Biochemist: The target is an excisionase-family DNA binding domain protein from Burkholderiales: MSTPTESVLTVKEVADYLRVNQRTVYRLAVERRLPGFKVGATWRFKRGDIDAWIAAQSSAIASPDAAAAPGEGRKT

The starting binder is a nanobody, numbered sequentially along its chain, as is the target: QLQLVESGGGLVQAGGSMRLSCAASGTIEDNVMGWHRQAPGKQRELVAKILLHFISYDDSVKGRFTISRDNTKNTVYLQMNSLKVEDTAVYYCAAAVYRGGTKTYWGQGTQVTVSS

Co-folded model of the target and the binder:
Amino acid sequence: MSTPTESVLTVKEVADYLRVNQRTVYRLAVERRLPGFKVGATWRFKRGDIDAWIAAQSSAIASPDAAAAPGEGRKT
Amino acid sequence: QLQLVESGGGLVQAGGSMRLSCAASGTIEDNVMGWHRQAPGKQRELVAKILLHFISYDDSVKGRFTISRDNTKNTVYLQMNSLKVEDTAVYYCAAAVYRGGTKTYWGQGTQVTVSS
């Protein structure tokens, strides 16, 4: 039995994982809103990076920050 | 910069329902959106969050509150049913946005007051 070091996902696999269509995954990757990298003309994604992307945003929203000004970003 | 504006708050009797809205100045499709609340003298607490299809609620509101969104209107909703006096708080919309790093944005808040 082999143990993969890190799963590398295709656009289709990420789309299935996030329950969005493939064009959304492609668009987010091109716009650098989803962590991914190109191998030739195709996009690839490390499973750990996708999970970290979900976790980072989810953790940031969960933090009880000091009062924030409307419309301004706060770093956490 | 993403701007968030909450609306829909007000006075409601216990057992009643209310829907809060949060209008964003930009796309929210790939952002984590959330609702926090802060009761007088208490710390701000996360009530609900949504990222894509992943939804999570605080145990105190589970089954009573529903977060949803409309990506075409860049708007997030919090439907609050079976309201209790302890739900009285200022409710804040928040967004966590990934653009090479994660930044958090907050609205000004909307008051919800639940009377017995």
């Amino acid at each position: 039995m082999s143990t993969p070091t890190e799963s590398v996902l295709t656009v289709k696999e990420v789309a299935d994982y996030l329950r969005v269509n493939q064009r959304t995954v492609y668009r987010l990757a091109v716009e650098r809103r989803l962590p991914g990298f190109k191998v030739g003309a195709t996009w690839r994604f490390k499973r750990g990076d996708i999970d970290a992307w979900i976790a980072a945003q989810s953790s940031a929203i969960a933090s009880p920050d000091a009062a924030a000004a409307p419309g301004e970003g706060r770093k956490t | 910069q993403l701007q968030l504006v909450e609306s829909g708050g007000g006075l409601v009797q216990a057992g009643g329902s209310m829907r809060l809205s949060c209008a964003a100045s930009g796309t929210i499709e790939d952002n984590v959106m959330g609702w926090h609340r802060q009761a007088p003298g208490k710390q701000r607490e996360l009530v609900a969050k949504i990222l894509l299809h992943f939804i999570s609620y605080d145990d105190s509101v589970k089954g009573r509150f529903t977060i949803s969104r409309d990506n075409t209107k860049n708007t997030v909703y919090l439907q609050m049913n079976s309201l209790k006096v302890e739900d009285t708080a200022v409710y804040y919309c928040a967004a966590a946005v990934y653009r090479g790093g994660t930044k958090t944005y907050w609205g000004q808040g909307t008051q919800v007051t639940v009377s017995s």

Structural biologist: All structures and mutation effects here are inferred from computer predictions, not measured.

Biochemist: In the binder's CDR1, N31 grazes target R33 and Q57, and G34 grazes target I61. What would you anticipate from N31->S/G34->W?

Structural biologist: A decline in predicted binding, so the starting design remains the baseline. The mutant has no reliable placement on the target. Tryptophan may not fit beside target I61, though the serine could also contribute.

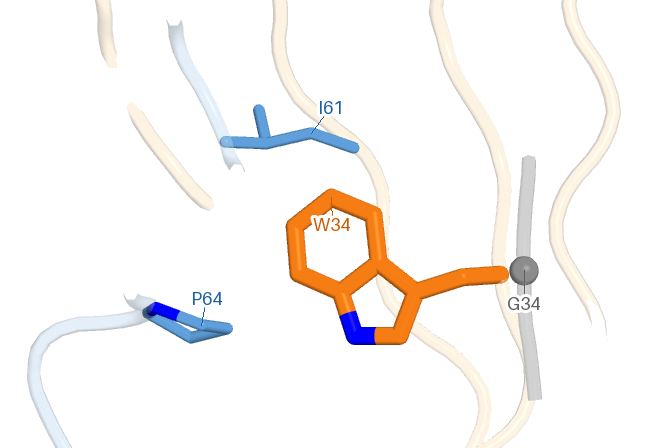
Binder G34->W near target I61 and P64, with the old side chain gray, the new one orange and target residues blue. These views use one predicted model apiece and draw its polar contacts as dashes; the text counts only contacts that most of the models share.

Biochemist: In CDR2, L51 rests against target I54, which binder F54 only brushes. Would L51->V/F54->Q compromise the hold?

Structural biologist: Unlikely; the predicted hold is about the same, and the baseline stays. V51 just reaches target S58, and Q54 has no consistent partner. A new hydrogen bond from binder K49 to target S58 may offset the lost packing.

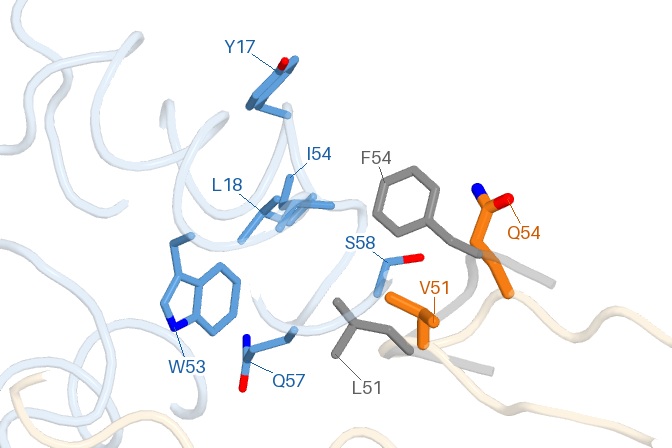
Binder L51->V/F54->Q near target Y17, I54 and S58.

Biochemist: CDR1's D30 touches target L28 and forms a salt bridge with R33, while binder V32 meets target Q57, S58 and I61. Does D30->P/V32->F improve complementarity?

Structural biologist: No, modelled binding is essentially unchanged, so neither is kept. F32 additionally reaches target W53 and I54, but proline gives up the salt bridge. Those effects may cancel.

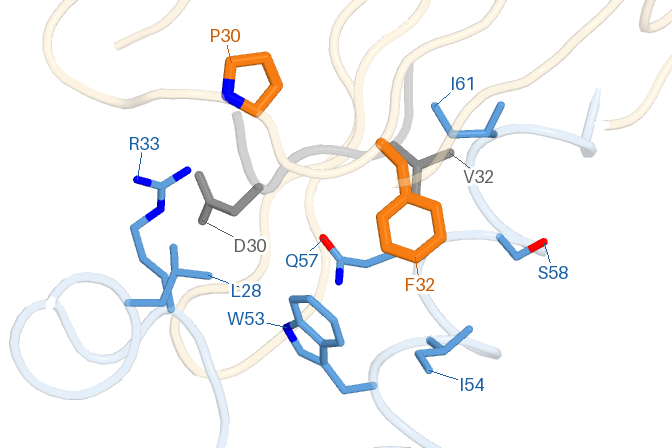
Binder D30->P/V32->F near target R33, W53, Q57 and I61.

Biochemist: CDR2's L52 lies against target L18 and W53, and CDR3's Y98 against target R33, W53 and Q57. Does L52->F/Y98->V weaken or strengthen binding?

Structural biologist: It strengthens predicted binding and becomes the baseline. F52 keeps leucine's partners and adds target V20, while V98 meets target W53, A56 and Q57. The larger ring plausibly covers that hydrophobic patch better, but either mutation could be responsible.

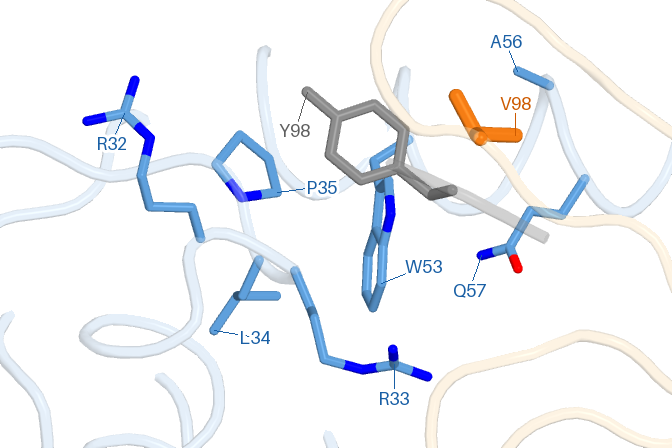
Binder Y98->V near target R33, W53, A56 and Q57.

Biochemist: CDR2's H53 touches target L18 and R19 and hydrogen-bonds to L18's backbone; binder I55 has no consistent contact. Would H53->Q/I55->T bind any differently from the baseline?

Structural biologist: Yes, more weakly in the prediction, so it is dropped. Q53 retains only target R19, and T55 still has no regular partner. Losing histidine's packing and hydrogen bond at target L18 seems the likelier cause.

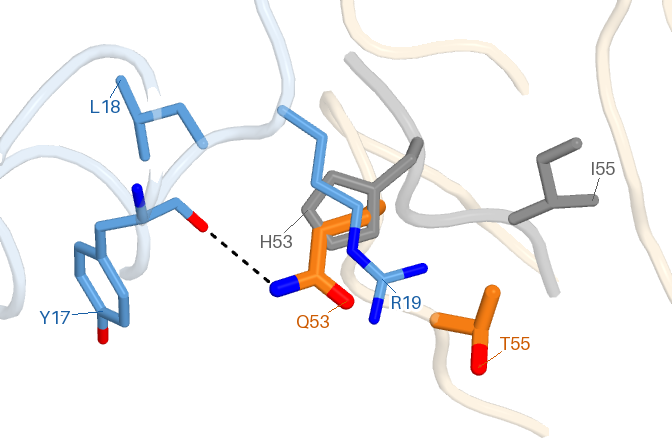
Binder H53->Q/I55->T near target Y17, L18 and R19.

Biochemist: CDR1's E29 touches target T24 and pairs with the charge of R27, while binder L51 meets target I54. What would you expect from E29->M/L51->W?

Structural biologist: Weaker computed binding, so the baseline stands. The binder shifts, with W51 spanning target W53, I54 and Q57, and M29 only skimming its old partners. The lost glutamate charge or tryptophan's bulk may outweigh the extra packing.

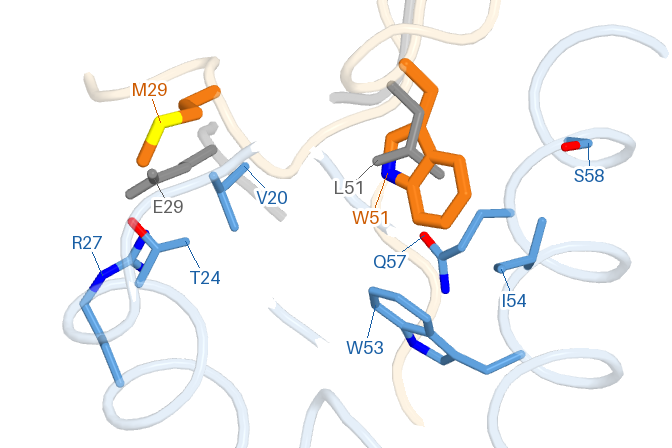
Binder E29->M/L51->W near target T24, R27, W53 and I54.

Biochemist: CDR1's T27 brushes target R33. Binder V32 touches target Q57 and I61, its backbone hydrogen-bonding to Q57. Would T27->Y/V32->S loosen the hold?

Structural biologist: Probably not; predicted binding stays level, and neither is adopted. Y27 lies along target R27 and hydrogen-bonds to it. S32 keeps both neighbours and bonds to target Q57's backbone, suggesting this position need not be hydrophobic.

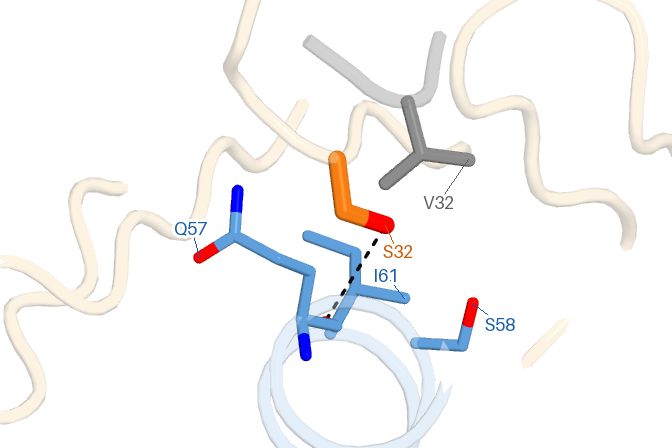
Binder V32->S near target Q57, S58 and I61.

Biochemist: In CDR3, V98 contacts target W53, A56 and Q57, and R99 sits near the likewise positive target R33. Does V98->L/R99->K improve the fit?

Structural biologist: No, modelled binding worsens, and the baseline stays. The binder moves, L98 loses target A56, and binder D30 loses packing against target R33 and W53. The longer leucine may displace the loop, while lysine leaves the positive charge in place.

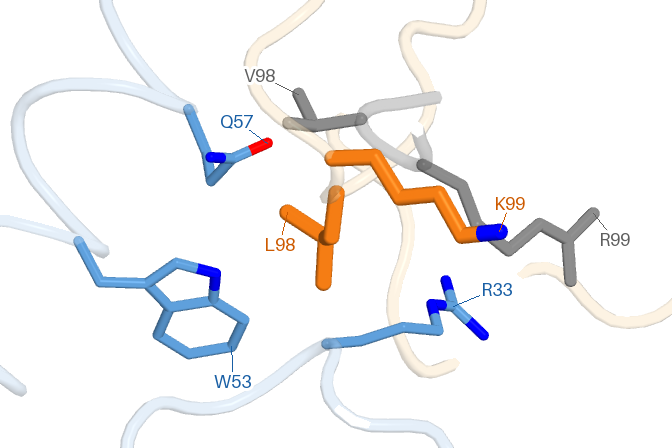
Binder V98->L/R99->K near target R33, W53 and Q57, with the old binder laid onto the new pose.

Biochemist: Binder T27 and R99 both lie near target R33. Does T27->D/R99->G weaken or strengthen binding?

Structural biologist: Neither; predicted binding is steady, so the baseline holds. D27 finds no lasting partner, while G99's backbone hydrogen-bonds to target Q57. The binder repositions, and its D30 replaces E29 in the salt bridge to target R27. Any relief from removing the arginine's charge may be absorbed by that rearrangement.

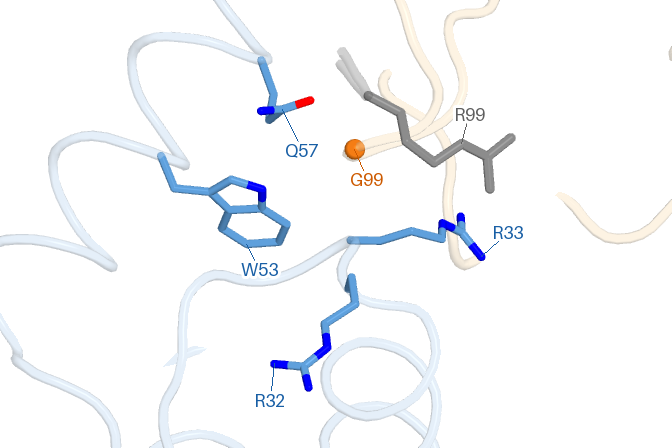
Binder R99->G near target R32, R33 and Q57.

Biochemist: Binder E29 contacts target T24 and R27, and binder G34 just reaches target I61. What do you anticipate from E29->N/G34->Y?

Structural biologist: A large predicted decline, so it is discarded. No dependable bound arrangement emerges, leaving no contacts to interpret. Asparagine cannot supply the salt bridge, and tyrosine may crowd target I61, as tryptophan may have.

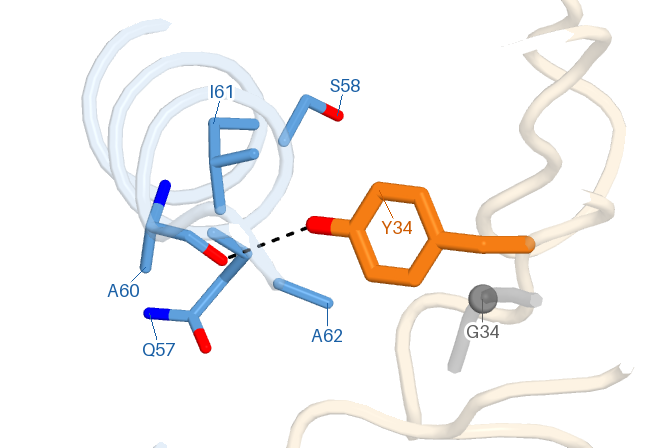
Binder G34->Y near target S58, I61 and A62.

Biochemist: Take binder E29 again, paired with target R27, and CDR3's T104, which skims target A60, A66 and A67. Would E29->Y/T104->N compromise the hold?

Structural biologist: Yes, the predicted hold weakens, and neither is kept. Y29 touches target T24 and hydrogen-bonds to R27, while N104 bonds to target A60's backbone. These hydrogen bonds may be a poor substitute for a charge pair.

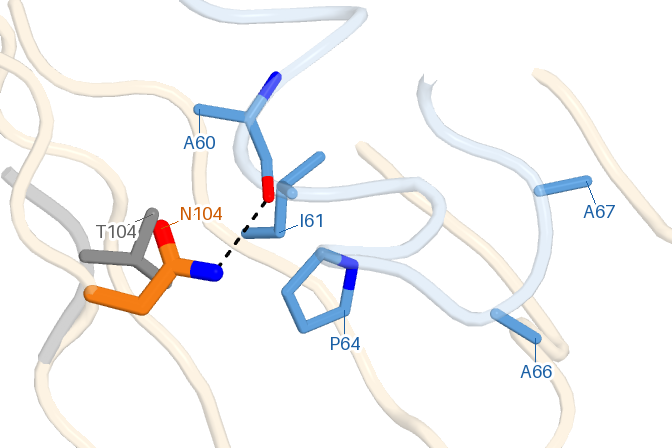
Binder T104->N near target A60, A66 and A67.

Biochemist: Binder N31 lightly touches target R33 and Q57, and binder L51 rests on target I54. Does N31->L/L51->F improve complementarity?

Structural biologist: Yes, computed binding improves, making this the baseline. L31 has no stable contact, but F51 covers target W53, I54 and Q57, which suggests the ring helps. Tryptophan reaches the same residues in a losing mutant, so either ring size or the accompanying mutations probably matter.

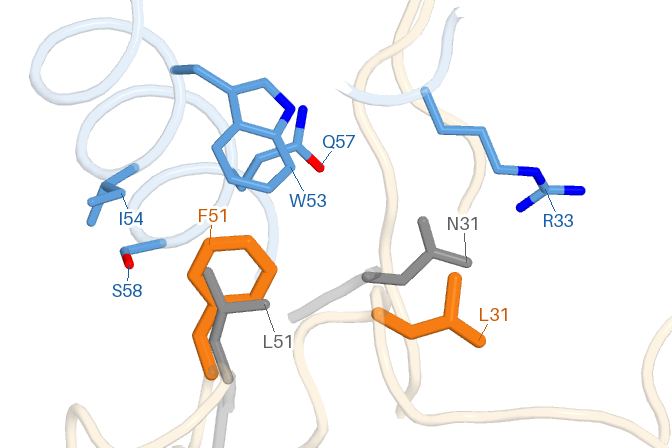
Binder N31->L/L51->F near target R33, W53, I54 and Q57.

Biochemist: Binder F52 covers target L18, V20 and W53, while binder V98 touches target Q57 and makes a backbone hydrogen bond to it. Would F52->L/V98->Y bind any differently?

Structural biologist: Yes, far more weakly in the prediction, so F52 and V98 stay. The binder shifts, L52 misses target V20, and Y98 keeps the hydrogen bond without the packing. This reversal supports the earlier pair's fit without separating their contributions.

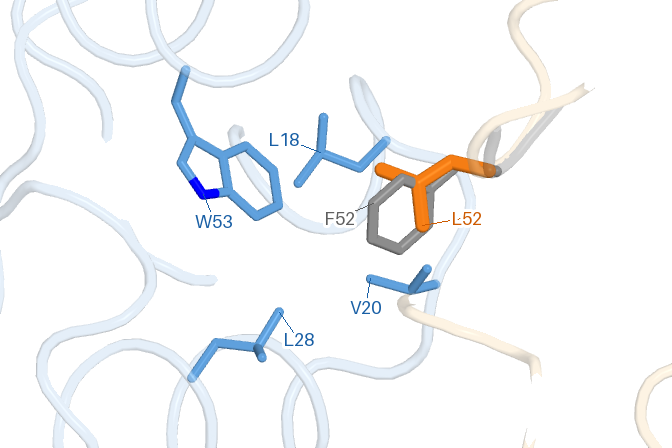
Binder F52->L near target L18, V20 and W53.

Biochemist: With binder F52 on that same patch and CDR3's A95 grazing target I61, what would you expect from F52->I/A95->L?

Structural biologist: A steep fall in predicted binding, so neither is retained. The binder shifts, I52 holds only target L18, and L95 still hardly reaches target I61. An aliphatic side chain at 52 probably covers too little of the patch, although added bulk at 95 may also hurt.

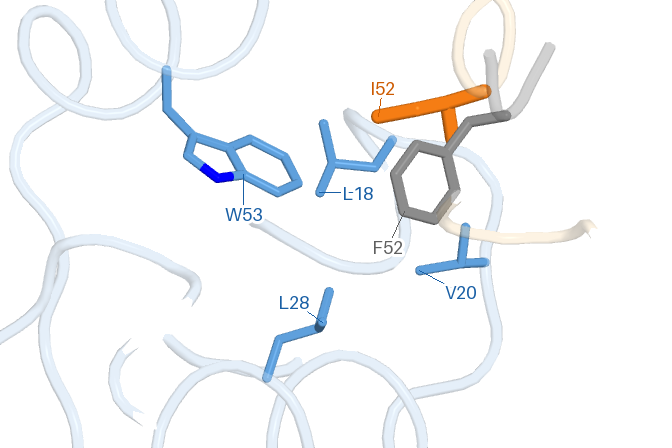
Binder F52->I near target L18, V20 and W53.

Biochemist: Binder G34 sits lightly against target I61, and binder T104 now lacks a regular contact. Would G34->T/T104->I compromise binding?

Structural biologist: Yes, modelled binding drops, and the baseline stands. I104 brushes target A60. T34 presses against target I61, but binder V32 loses its contact with that residue, and framework H36 loses its hydrogen bond to that backbone. Even a modest side chain at 34 may displace its neighbours.

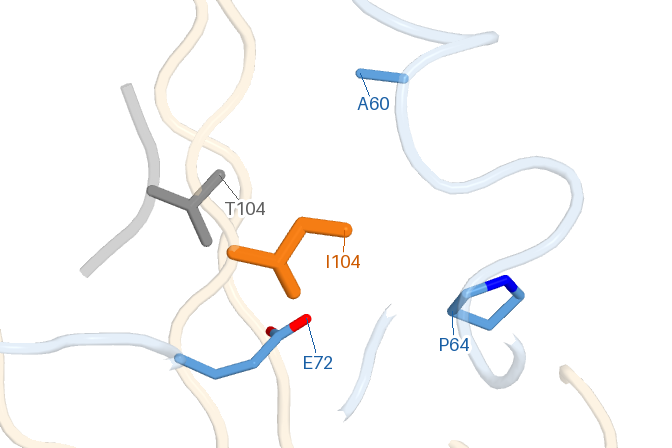
Binder T104->I near target A60, P64 and E72.

Biochemist: Binder V32 contacts target Q57, S58 and I61, while binder I55 has no steady partner. Does V32->P/I55->T improve the fit?

Structural biologist: Yes, predicted binding improves, and this becomes the baseline. P32 touches only target Q57 and T55 remains unengaged, so local contacts don't explain it. Proline may reshape CDR1: binder E29 now meets target V20 and hydrogen-bonds to T24, while binder D30 takes over the salt bridge to target R27.

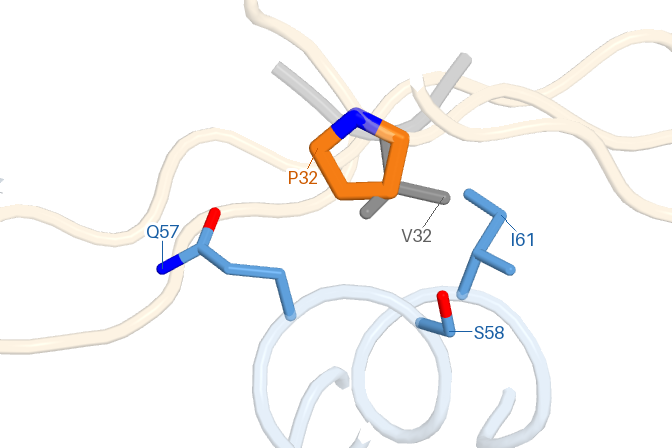
Binder V32->P near target Q57, S58 and I61.

Biochemist: In CDR2, K49 lies along target S58 and I61, and F51 covers target W53, I54 and Q57. Does K49->R/F51->G weaken or strengthen binding?

Structural biologist: It greatly weakens predicted binding and is set aside. The mutant cannot be placed with confidence. Glycine removes the ring from the target helix, a plausible cause, though the bulkier arginine could also interfere.

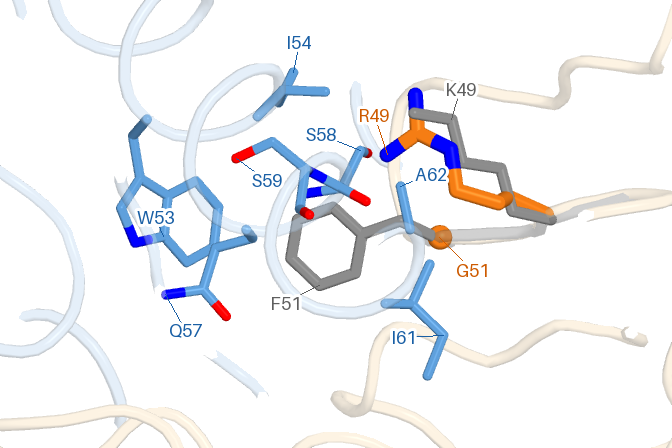
Binder K49->R/F51->G near target W53, I54, S58 and I61, with the mutant laid onto the earlier design's pose.

Biochemist: CDR1's M33 skims target I61, and binder H53 touches target L18 and R19, bonding to L18's backbone. Would M33->I/H53->I bind any differently from the baseline?

Structural biologist: Yes, it is expected to bind more weakly, so the baseline stays. I33 remains marginal, and I53 keeps only target R19. Isoleucine's side chain cannot hydrogen-bond, and as with glutamine, losing target L18 is the likely cost.

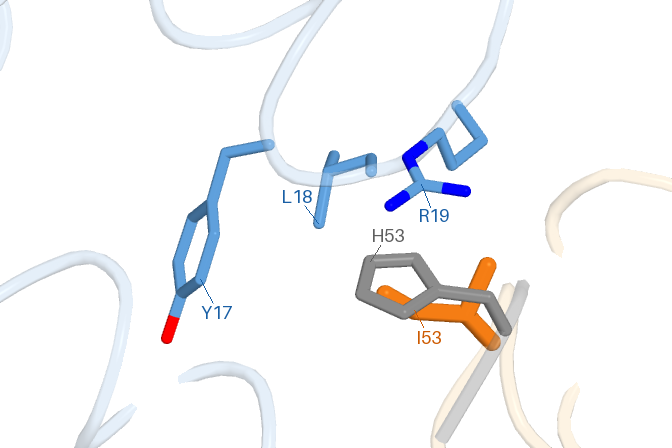
Binder H53->I near target Y17, L18 and R19.

Biochemist: Which design comes out best overall?

Structural biologist: The one carrying N31->L/V32->P/L51->F/L52->F/I55->T/Y98->V. It is predicted to bind far better than the start, with a confidently modelled interface: QLQLVESGGGLVQAGGSMRLSCAASGTIEDLPMGWHRQAPGKQRELVAKIFFHFTSYDDSVKGRFTISRDNTKNTVYLQMNSLKVEDTAVYYCAAAVVRGGTKTYWGQGTQVTVSS

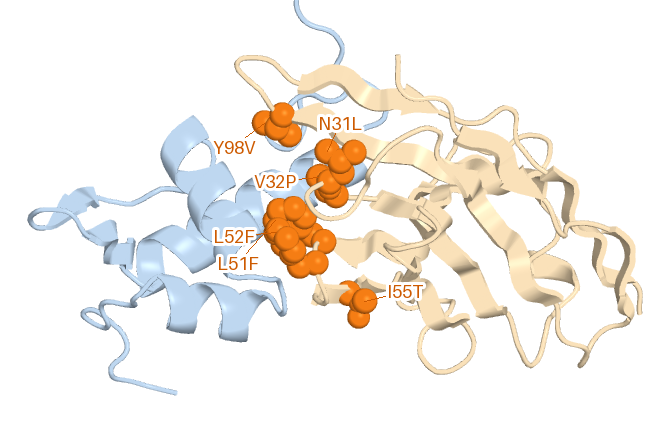
The final complex, with the target pale blue, the binder pale orange and side chains that differ from the start as orange spheres.

Biochemist: What does this target want from a binder?

Structural biologist: Since the mutations come in pairs, individual preferences are inferences. The predictions favor an aromatic CDR2: F51 against target W53, I54 and Q57, F52 across target L18, V20 and W53, and H53 hydrogen-bonding to target L18's backbone. In CDR1 they favor acidic E29 and D30, facing target T24, R27 and R33, with proline at 32. Compact V98 suits target Q57, while binder K49, A94 and A96 surround target I61.

They disfavor adding a side chain at binder G34, removing E29's charge or replacing H53. Aliphatic residues at 52, glycine at 51 and bulkier residues at 98 also accompany weaker predicted binding.